The target is the bacterial ATP synthase epsilon chain.

Target sequence: MAEAKKTIHLELITPSEIAIHRDVYSIIAPGIDGYLGILPGHTNLITSLKPGKLILKFGEEEKVLRIGSGYLEVTPAQVILLTEFVKVSEEEREEMEKWAIEYEPHE

Starting nanobody, numbered sequentially rather than by an antibody scheme: QVQLVESGGGLVQPGGSLRLSCAASGFTISDYVMTWVRQAPGKGPEWIADISGSGSPIRDDSTKGRFTISRDNAKNTLYLQMTSLKPEDTALYYCTAVSWGPSYFGYSDEYRGPGTQVTVSS

Co-folded model of the target and the binder:
Amino acid sequence: MAEAKKTIHLELITPSEIAIHRDVYSIIAPGIDGYLGILPGHTNLITSLKPGKLILKFGEEEKVLRIGSGYLEVTPAQVILLTEFVKVSEEEREEMEKWAIEYEPHE
Amino acid sequence: QVQLVESGGGLVQPGGSLRLSCAASGFTISDYVMTWVRQAPGKGPEWIADISGSGSPIRDDSTKGRFTISRDNAKNTLYLQMTSLKPEDTALYYCTAVSWGPSYFGYSDEYRGPGTQVTVSS
Repeated sequence: MAEAKKTIHLELITPSEIAIHRDVYSIIAPGIDGYLGILPGHTNLITSLKPGKLILKFGEEEKVLRIGSGYLEVTPAQVILLTEFVKVSEEEREEMEKWAIEYEPHE
Repeated sequence: QVQLVESGGGLVQPGGSLRLSCAASGFTISDYVMTWVRQAPGKGPEWIADISGSGSPIRDDSTKGRFTISRDNAKNTLYLQMTSLKPEDTALYYCTAVSWGPSYFGYSDEYRGPGTQVTVSS
């Protein structure tokens, strides 16, 4: 019944170049027509996002972030999320910076 | 069968405090991201705070120092503790819930209560 849990590679990008580069089990994003659930193996998708909650699941833990307007692109390789801003709680700020530090851009 | 019911609103003087409750039935809030939202007459909805299933909160900066979101899973209830209330906090306050049962092919369910009125006036 429970099979090996695949992950989704998330790239979260803002105009200020704050990038989150993490594997997650699932993503719930605030699509223009309602909240969208993205699981491993989701079909290709490009859609607009409205300001709202971005919910990321890590096993039994979940994190909620607030994001601005943006776009979501789902491909077999990764999910790219472009947004105007990301807001996290003060306590989660250090954890978020670890996510950004793990990202090494290729130039 | 799924229901959210807010309570604890009312008339309060400036500088006062209120605790709002959002009681859930038909589902277990521990599996949901819970949110408080308010809406004043003639304005769009304004997000106040979210709290994840693990209990990690995120709050809007404008009310961050005065409003605190919390949950009590044993009572299946979400709370909003409000202090130092101002006339501009007058609004309908309601809670929402978004599940971690996302549709692989569609949208996640979002539940919403009818709200409780908070009026801050002399």

Every structure and outcome here is a computed prediction, not a laboratory measurement.

## Variant 1: G53L

The nanobody's G53, in CDR2, makes a backbone hydrogen bond to target E62. With G53L in place, predicted binding is far weaker than for the starting design, which remains the running best. No reliable pose emerges; this turn may need glycine's flexibility or small size.

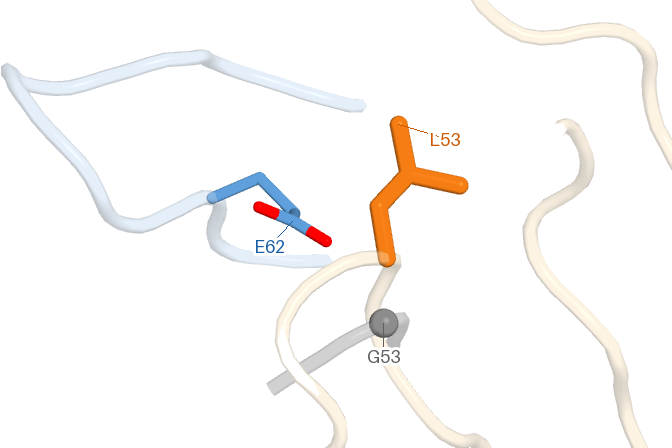
G53L beside target E62, with the old side chain gray, the new one orange and target residues blue. Only one of the repeated predictions is pictured each time, with dashes for its possible hydrogen bonds; some don't hold up in repeat predictions, and the text doesn't count them.

## Variant 2: Y107P

Y107 in CDR3 lies against target D33, G34, Y35 and L36. Predicted affinity after Y107P is reduced. The variant cannot be placed with confidence, but proline removes the aromatic surface and probably distorts the loop.

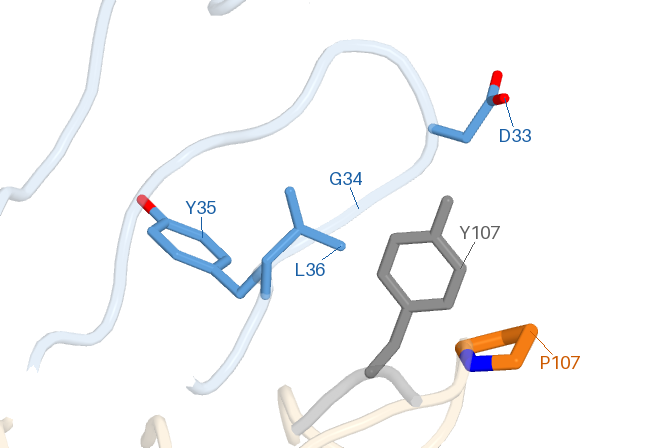
Y107P laid onto the earlier pose, with target D33, G34, Y35 and L36.

## Variant 3: S108A

S108 in CDR3 shares a backbone hydrogen bond with target Y35. Modelled affinity increases following S108A, and the edit is carried forward. Alanine keeps that bond and adds contact with target I28, whose hydrophobic side chain likely prefers a methyl neighbor to a hydroxyl. Some contacts lapse elsewhere, including binder G53's bond to target E62.

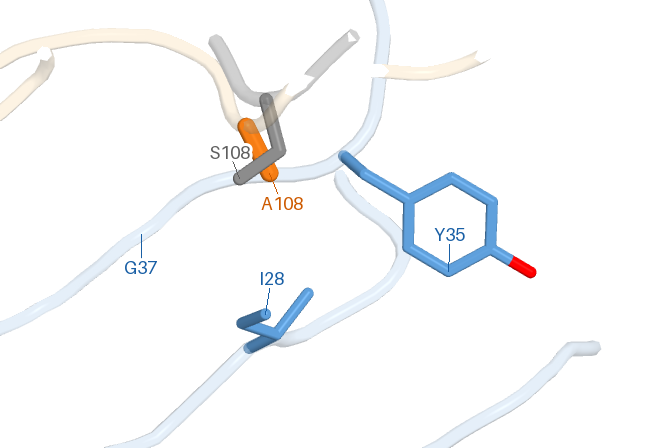
S108A with target I28, Y35 and G37.

## Variant 4: T35Q

T35 in CDR1 hydrogen-bonds to target K53. With T35Q, binding is expected to be far weaker than for the running best. The pose is uncertain. Glutamine can also accept a hydrogen bond, but may be too long for this spot.

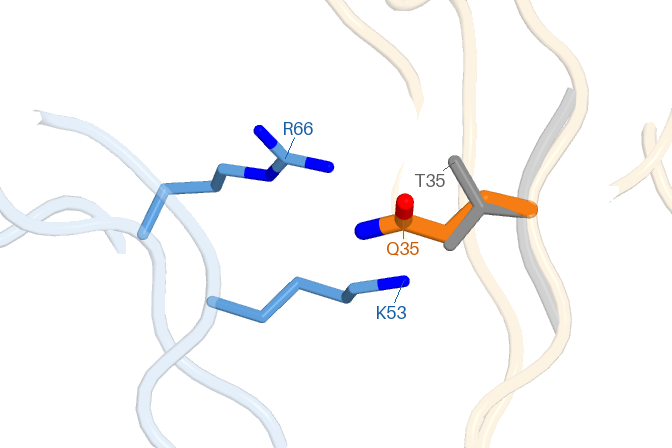
T35Q laid onto the earlier pose, with target K53 and R66.

## Variant 5: F105N and E110R

In CDR3, F105 has no consistent target contact, while E110 rests on target Y35. Computed affinity after F105N and E110R is greatly reduced. No dependable pose results. Either the charge reversal or the lost aromatic ring could unsettle the loop.

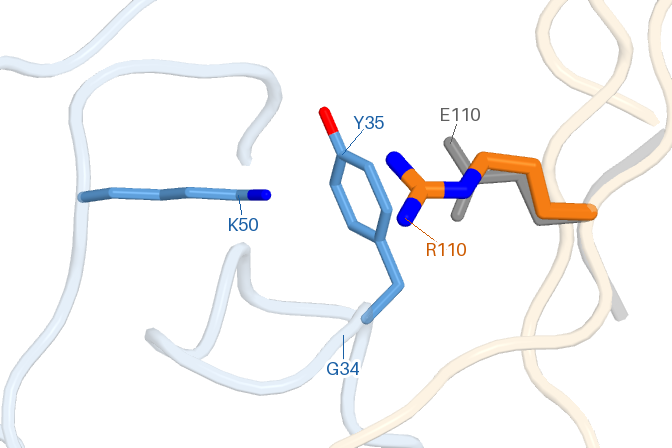
E110R laid onto the earlier pose, with target G34, Y35 and K50.

## Variant 6: S99G

S99 in CDR3 only grazes target I28. Predicted affinity rises sharply following S99G, which joins the running best. Glycine touches I28 just as lightly, while binder G53 regains its bond to target E62. Local contacts do not explain so large a gain; perhaps the loop settles more easily without serine.

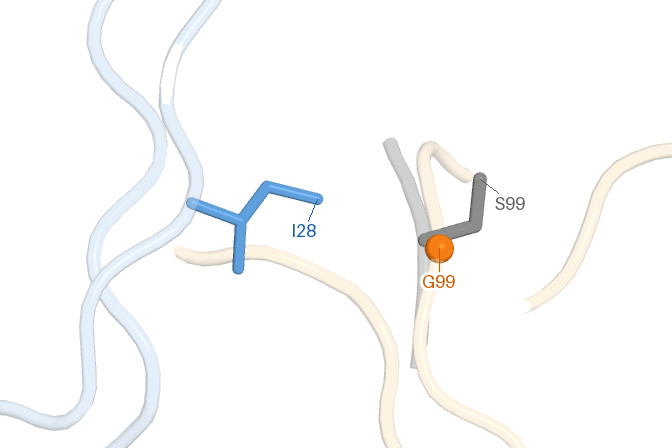
S99G beside target I28.

## Variant 7: Y104N

In the running best, CDR3's Y104 makes no lasting contact with the target. With Y104N in place, modelled binding is about the same, and the edit is not kept. Asparagine finds no partner either, suggesting that this side chain contributes little.

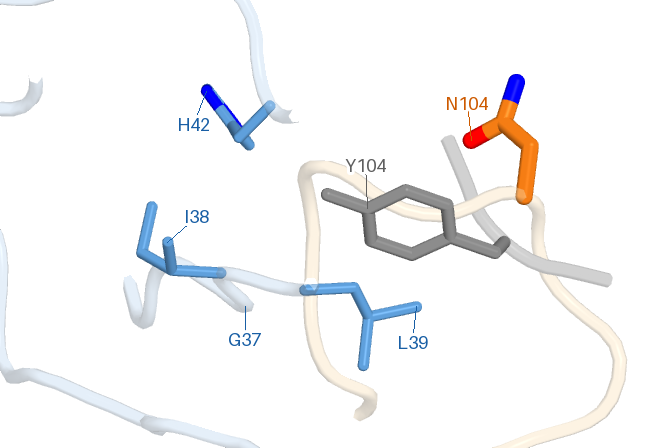
Y104N with target G37, I38, L39 and H42.

## Variant 8: P57I and P102Y

P57 in CDR2 brushes target S89 and E91, and P102 in CDR3 has no stable contact. Expected affinity after P57I and P102Y is essentially unchanged, so neither is retained. Isoleucine just reaches target E92 and tyrosine engages nothing steadily, as might be expected of peripheral positions.

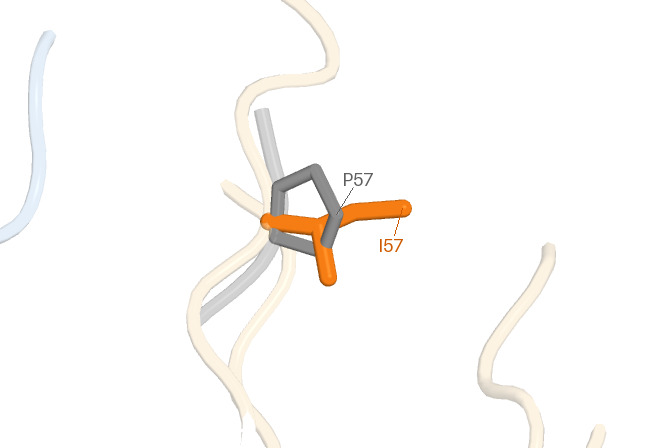
P57I, with no target residue near enough to draw.

## Variant 9: I58D and A108I

I58 in CDR2 sits against target K87, V88 and S89, and A108 against target I28 and Y35. Following I58D and A108I, computed affinity decreases. The new I108 also reaches target L36 and G37, but D58 loses its packing and lies near the like-charged target E92. Repulsion and lost hydrophobic contact are plausible causes, though crowding at binder position 108 cannot be excluded.

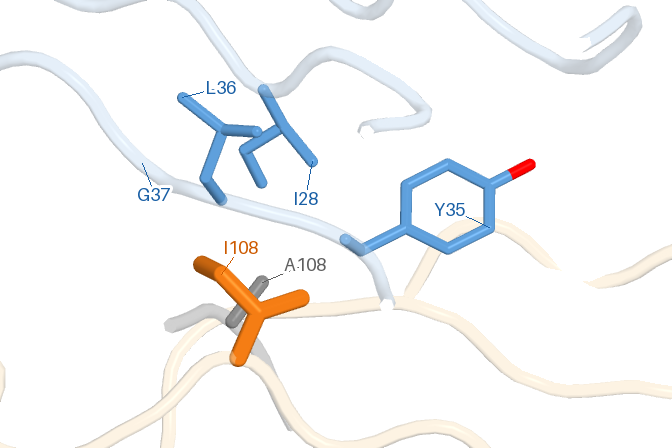
A108I with target I28, Y35, L36 and G37.

## Variant 10: V33L

V33 in CDR1 nestles against target I55 and V64. With V33L, predicted binding is far weaker than for the running best. Leucine additionally touches target K53, which gains a salt bridge to binder D50 but loses its hydrogen bond to binder T35. The extra bulk seems to disturb a closely fitted polar network.

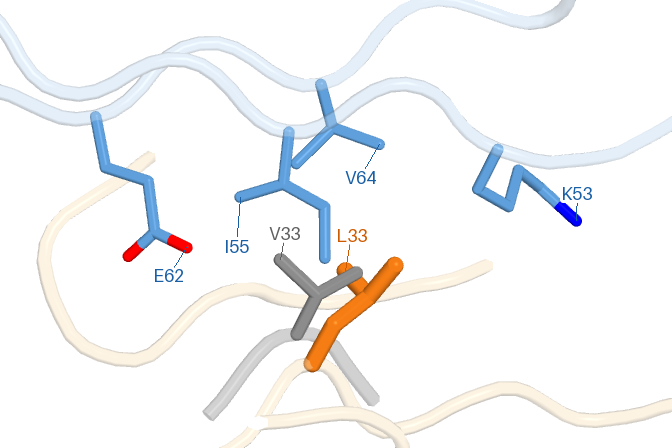
V33L with target K53, I55, E62 and V64.

## Variant 11: Y104R

Y104 in CDR3 still lacks a steady target partner. Modelled affinity after Y104R is about the same, and tyrosine stays. Arginine forms no lasting contact, so its charge apparently has nothing to pair with.

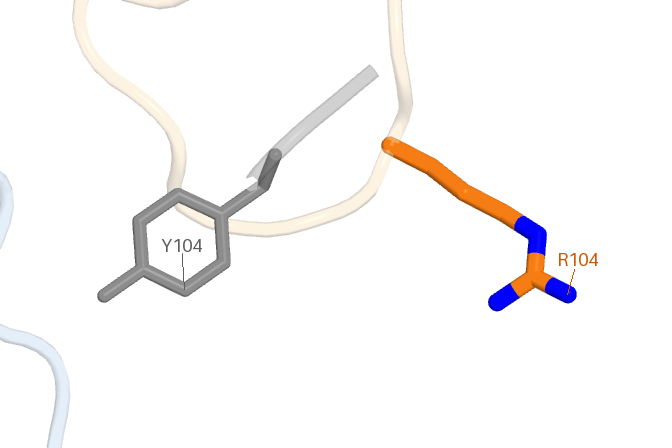
Y104R, with the old binder laid onto the new pose and no target residue near enough to draw.

## Variant 12: E110V

E110 in CDR3 leans on target Y35. Following E110V, predicted affinity falls steeply. Valine still touches Y35, while the binder's framework W47 loses contact with target K87. These contacts hardly explain the drop; glutamate's length or charge may help hold the loop in shape.

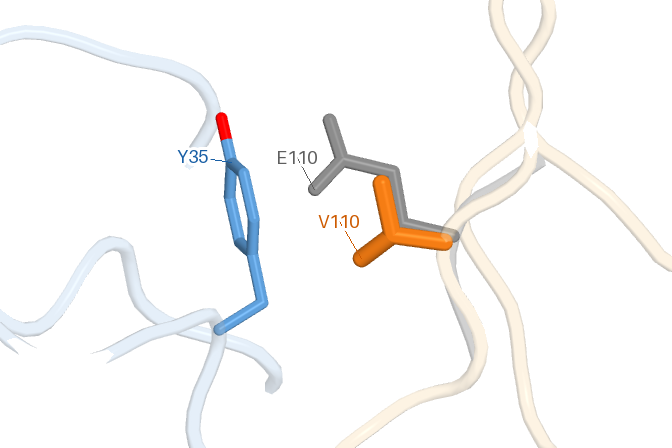
E110V beside target Y35.

## Variant 13: I58L and Y104K

I58 in CDR2 contacts target K87, V88 and S89, while Y104 remains unengaged. With I58L and Y104K in place, computed binding is stronger, and both enter the running best. Leucine keeps those contacts and adds target L65 and R66; lysine makes no steady contact. Leucine's different branching probably fits better, although neither edit is tested alone.

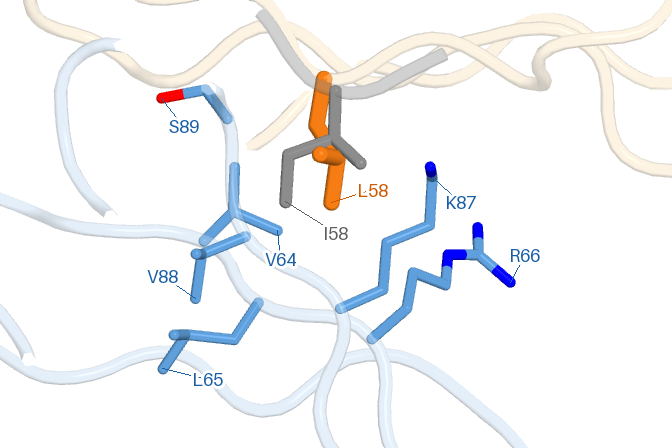
I58L with target V64, L65, R66, K87, V88 and S89.

## Variant 14: S54K

S54 in CDR2 lightly touches target E62. Expected affinity after S54K is roughly unchanged, and serine stays. Lysine skims target E60 without forming a salt bridge, suggesting that merely nearing an acidic patch adds little.

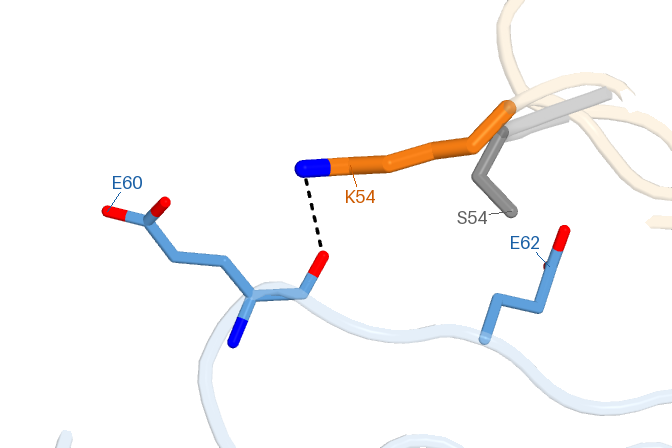
S54K with target E60 and E62.

## Variant 15: S52G and G99D

S52 in CDR2 grazes target E62 and V64, and G99 in CDR3 grazes target I28. Following S52G and G99D, modelled affinity decreases greatly. Faint contacts with target E62 and I28 persist, but binder V98 leaves target K53. Aspartate may be costly beside a hydrophobic surface, or glycine may loosen CDR2.

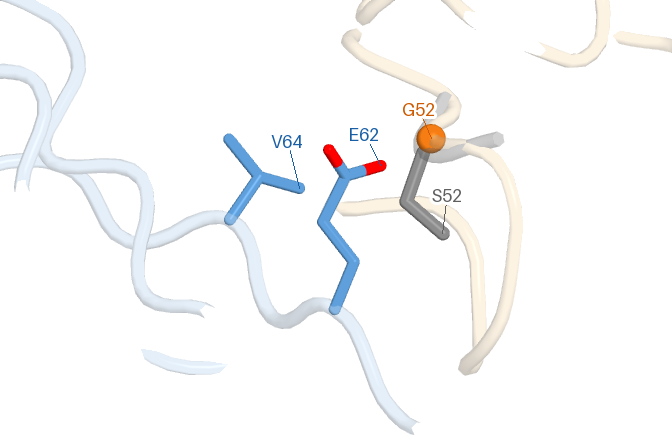
S52G with target E62 and V64.

## Variant 16: G99L and G106F

In CDR3, G99 brushes target I28, and G106 bonds backbone to backbone with target G37. With G99L and G106F, predicted binding about matches the running best, and neither is kept. F106 preserves the bond and adds target H42, while L99 has no steady contact and binder V98 trades target K53 and I55 for I28. Gains and losses may cancel.

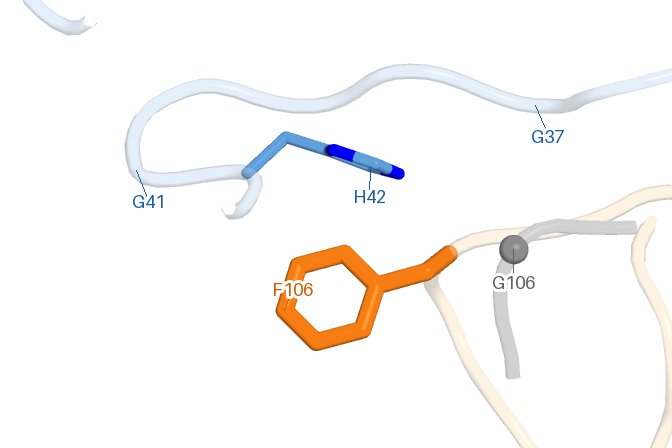
G106F with target G37, G41 and H42.

## Variant 17: V33F and G106Q

V33 in CDR1 meets target I55 and V64, and G106 in CDR3 bonds to target G37. Computed affinity after V33F and G106Q is greatly reduced. The pose shifts: Q106 loses the backbone bond, F33 reaches target K53, and binder D50 stops packing against target K53 and V64. Crowding at position 33 would echo V33L, but either edit could contribute.

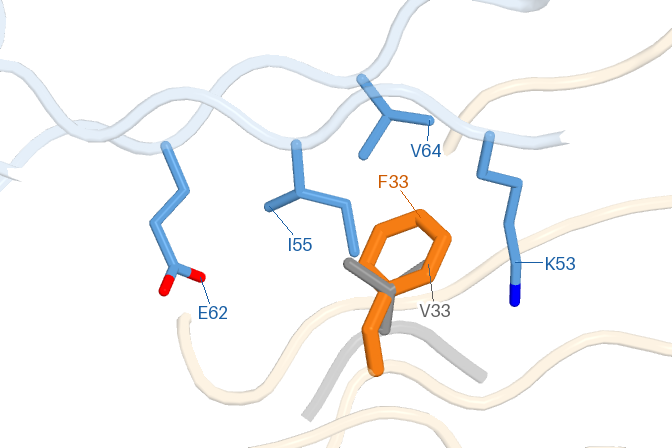
V33F with target K53, I55, E62 and V64.

## What the predictions favor

The best design overall is variant 13, carrying I58L, S99G, Y104K and A108 in place of serine. It is predicted to bind far more strongly than the start, with a confidently modelled interface.

Final sequence: QVQLVESGGGLVQPGGSLRLSCAASGFTISDYVMTWVRQAPGKGPEWIADISGSGSPLRDDSTKGRFTISRDNAKNTLYLQMTSLKPEDTALYYCTAVGWGPSKFGYADEYRGPGTQVTVSS

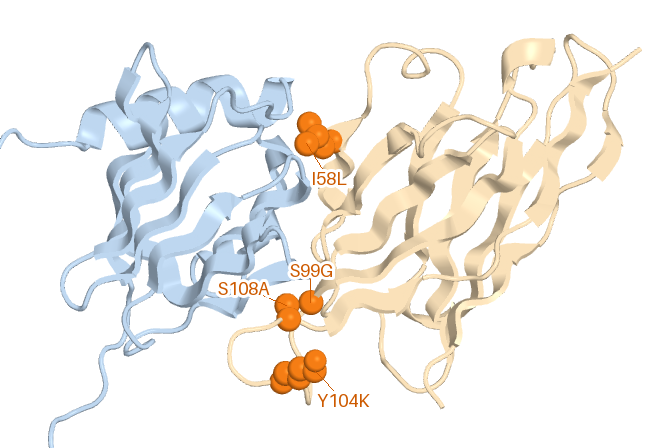
The final complex, with the target pale blue, the binder pale orange and side chains that differ from the start as orange spheres.

Around target K53, I55, V64 and R66, the predictions favor a close fit: a compact hydrophobic V33 on the binder, short hydrogen-bonding T35 and T96, and D50 forming a salt bridge with target R66. Nearby, they favor glycine at binder position 53 and leucine at 58, with framework W47 and D61 engaging target K87.

Along target I28 and G34 to L39, they favor a CDR3 that pairs its backbone through positions 106 and 108 and supplies aromatic W100 and Y107. Alanine suits 108, glutamate suits 110, and glycine suits 99, though leucine there is tolerated alongside G106F. Binder positions 54, 57, 102 and 104 appear permissive. The predictions argue against added bulk at 33, 35 or 53, proline at 107 and replacing E110, and, less certainly because those edits came in pairs, against aspartate at 58 or 99.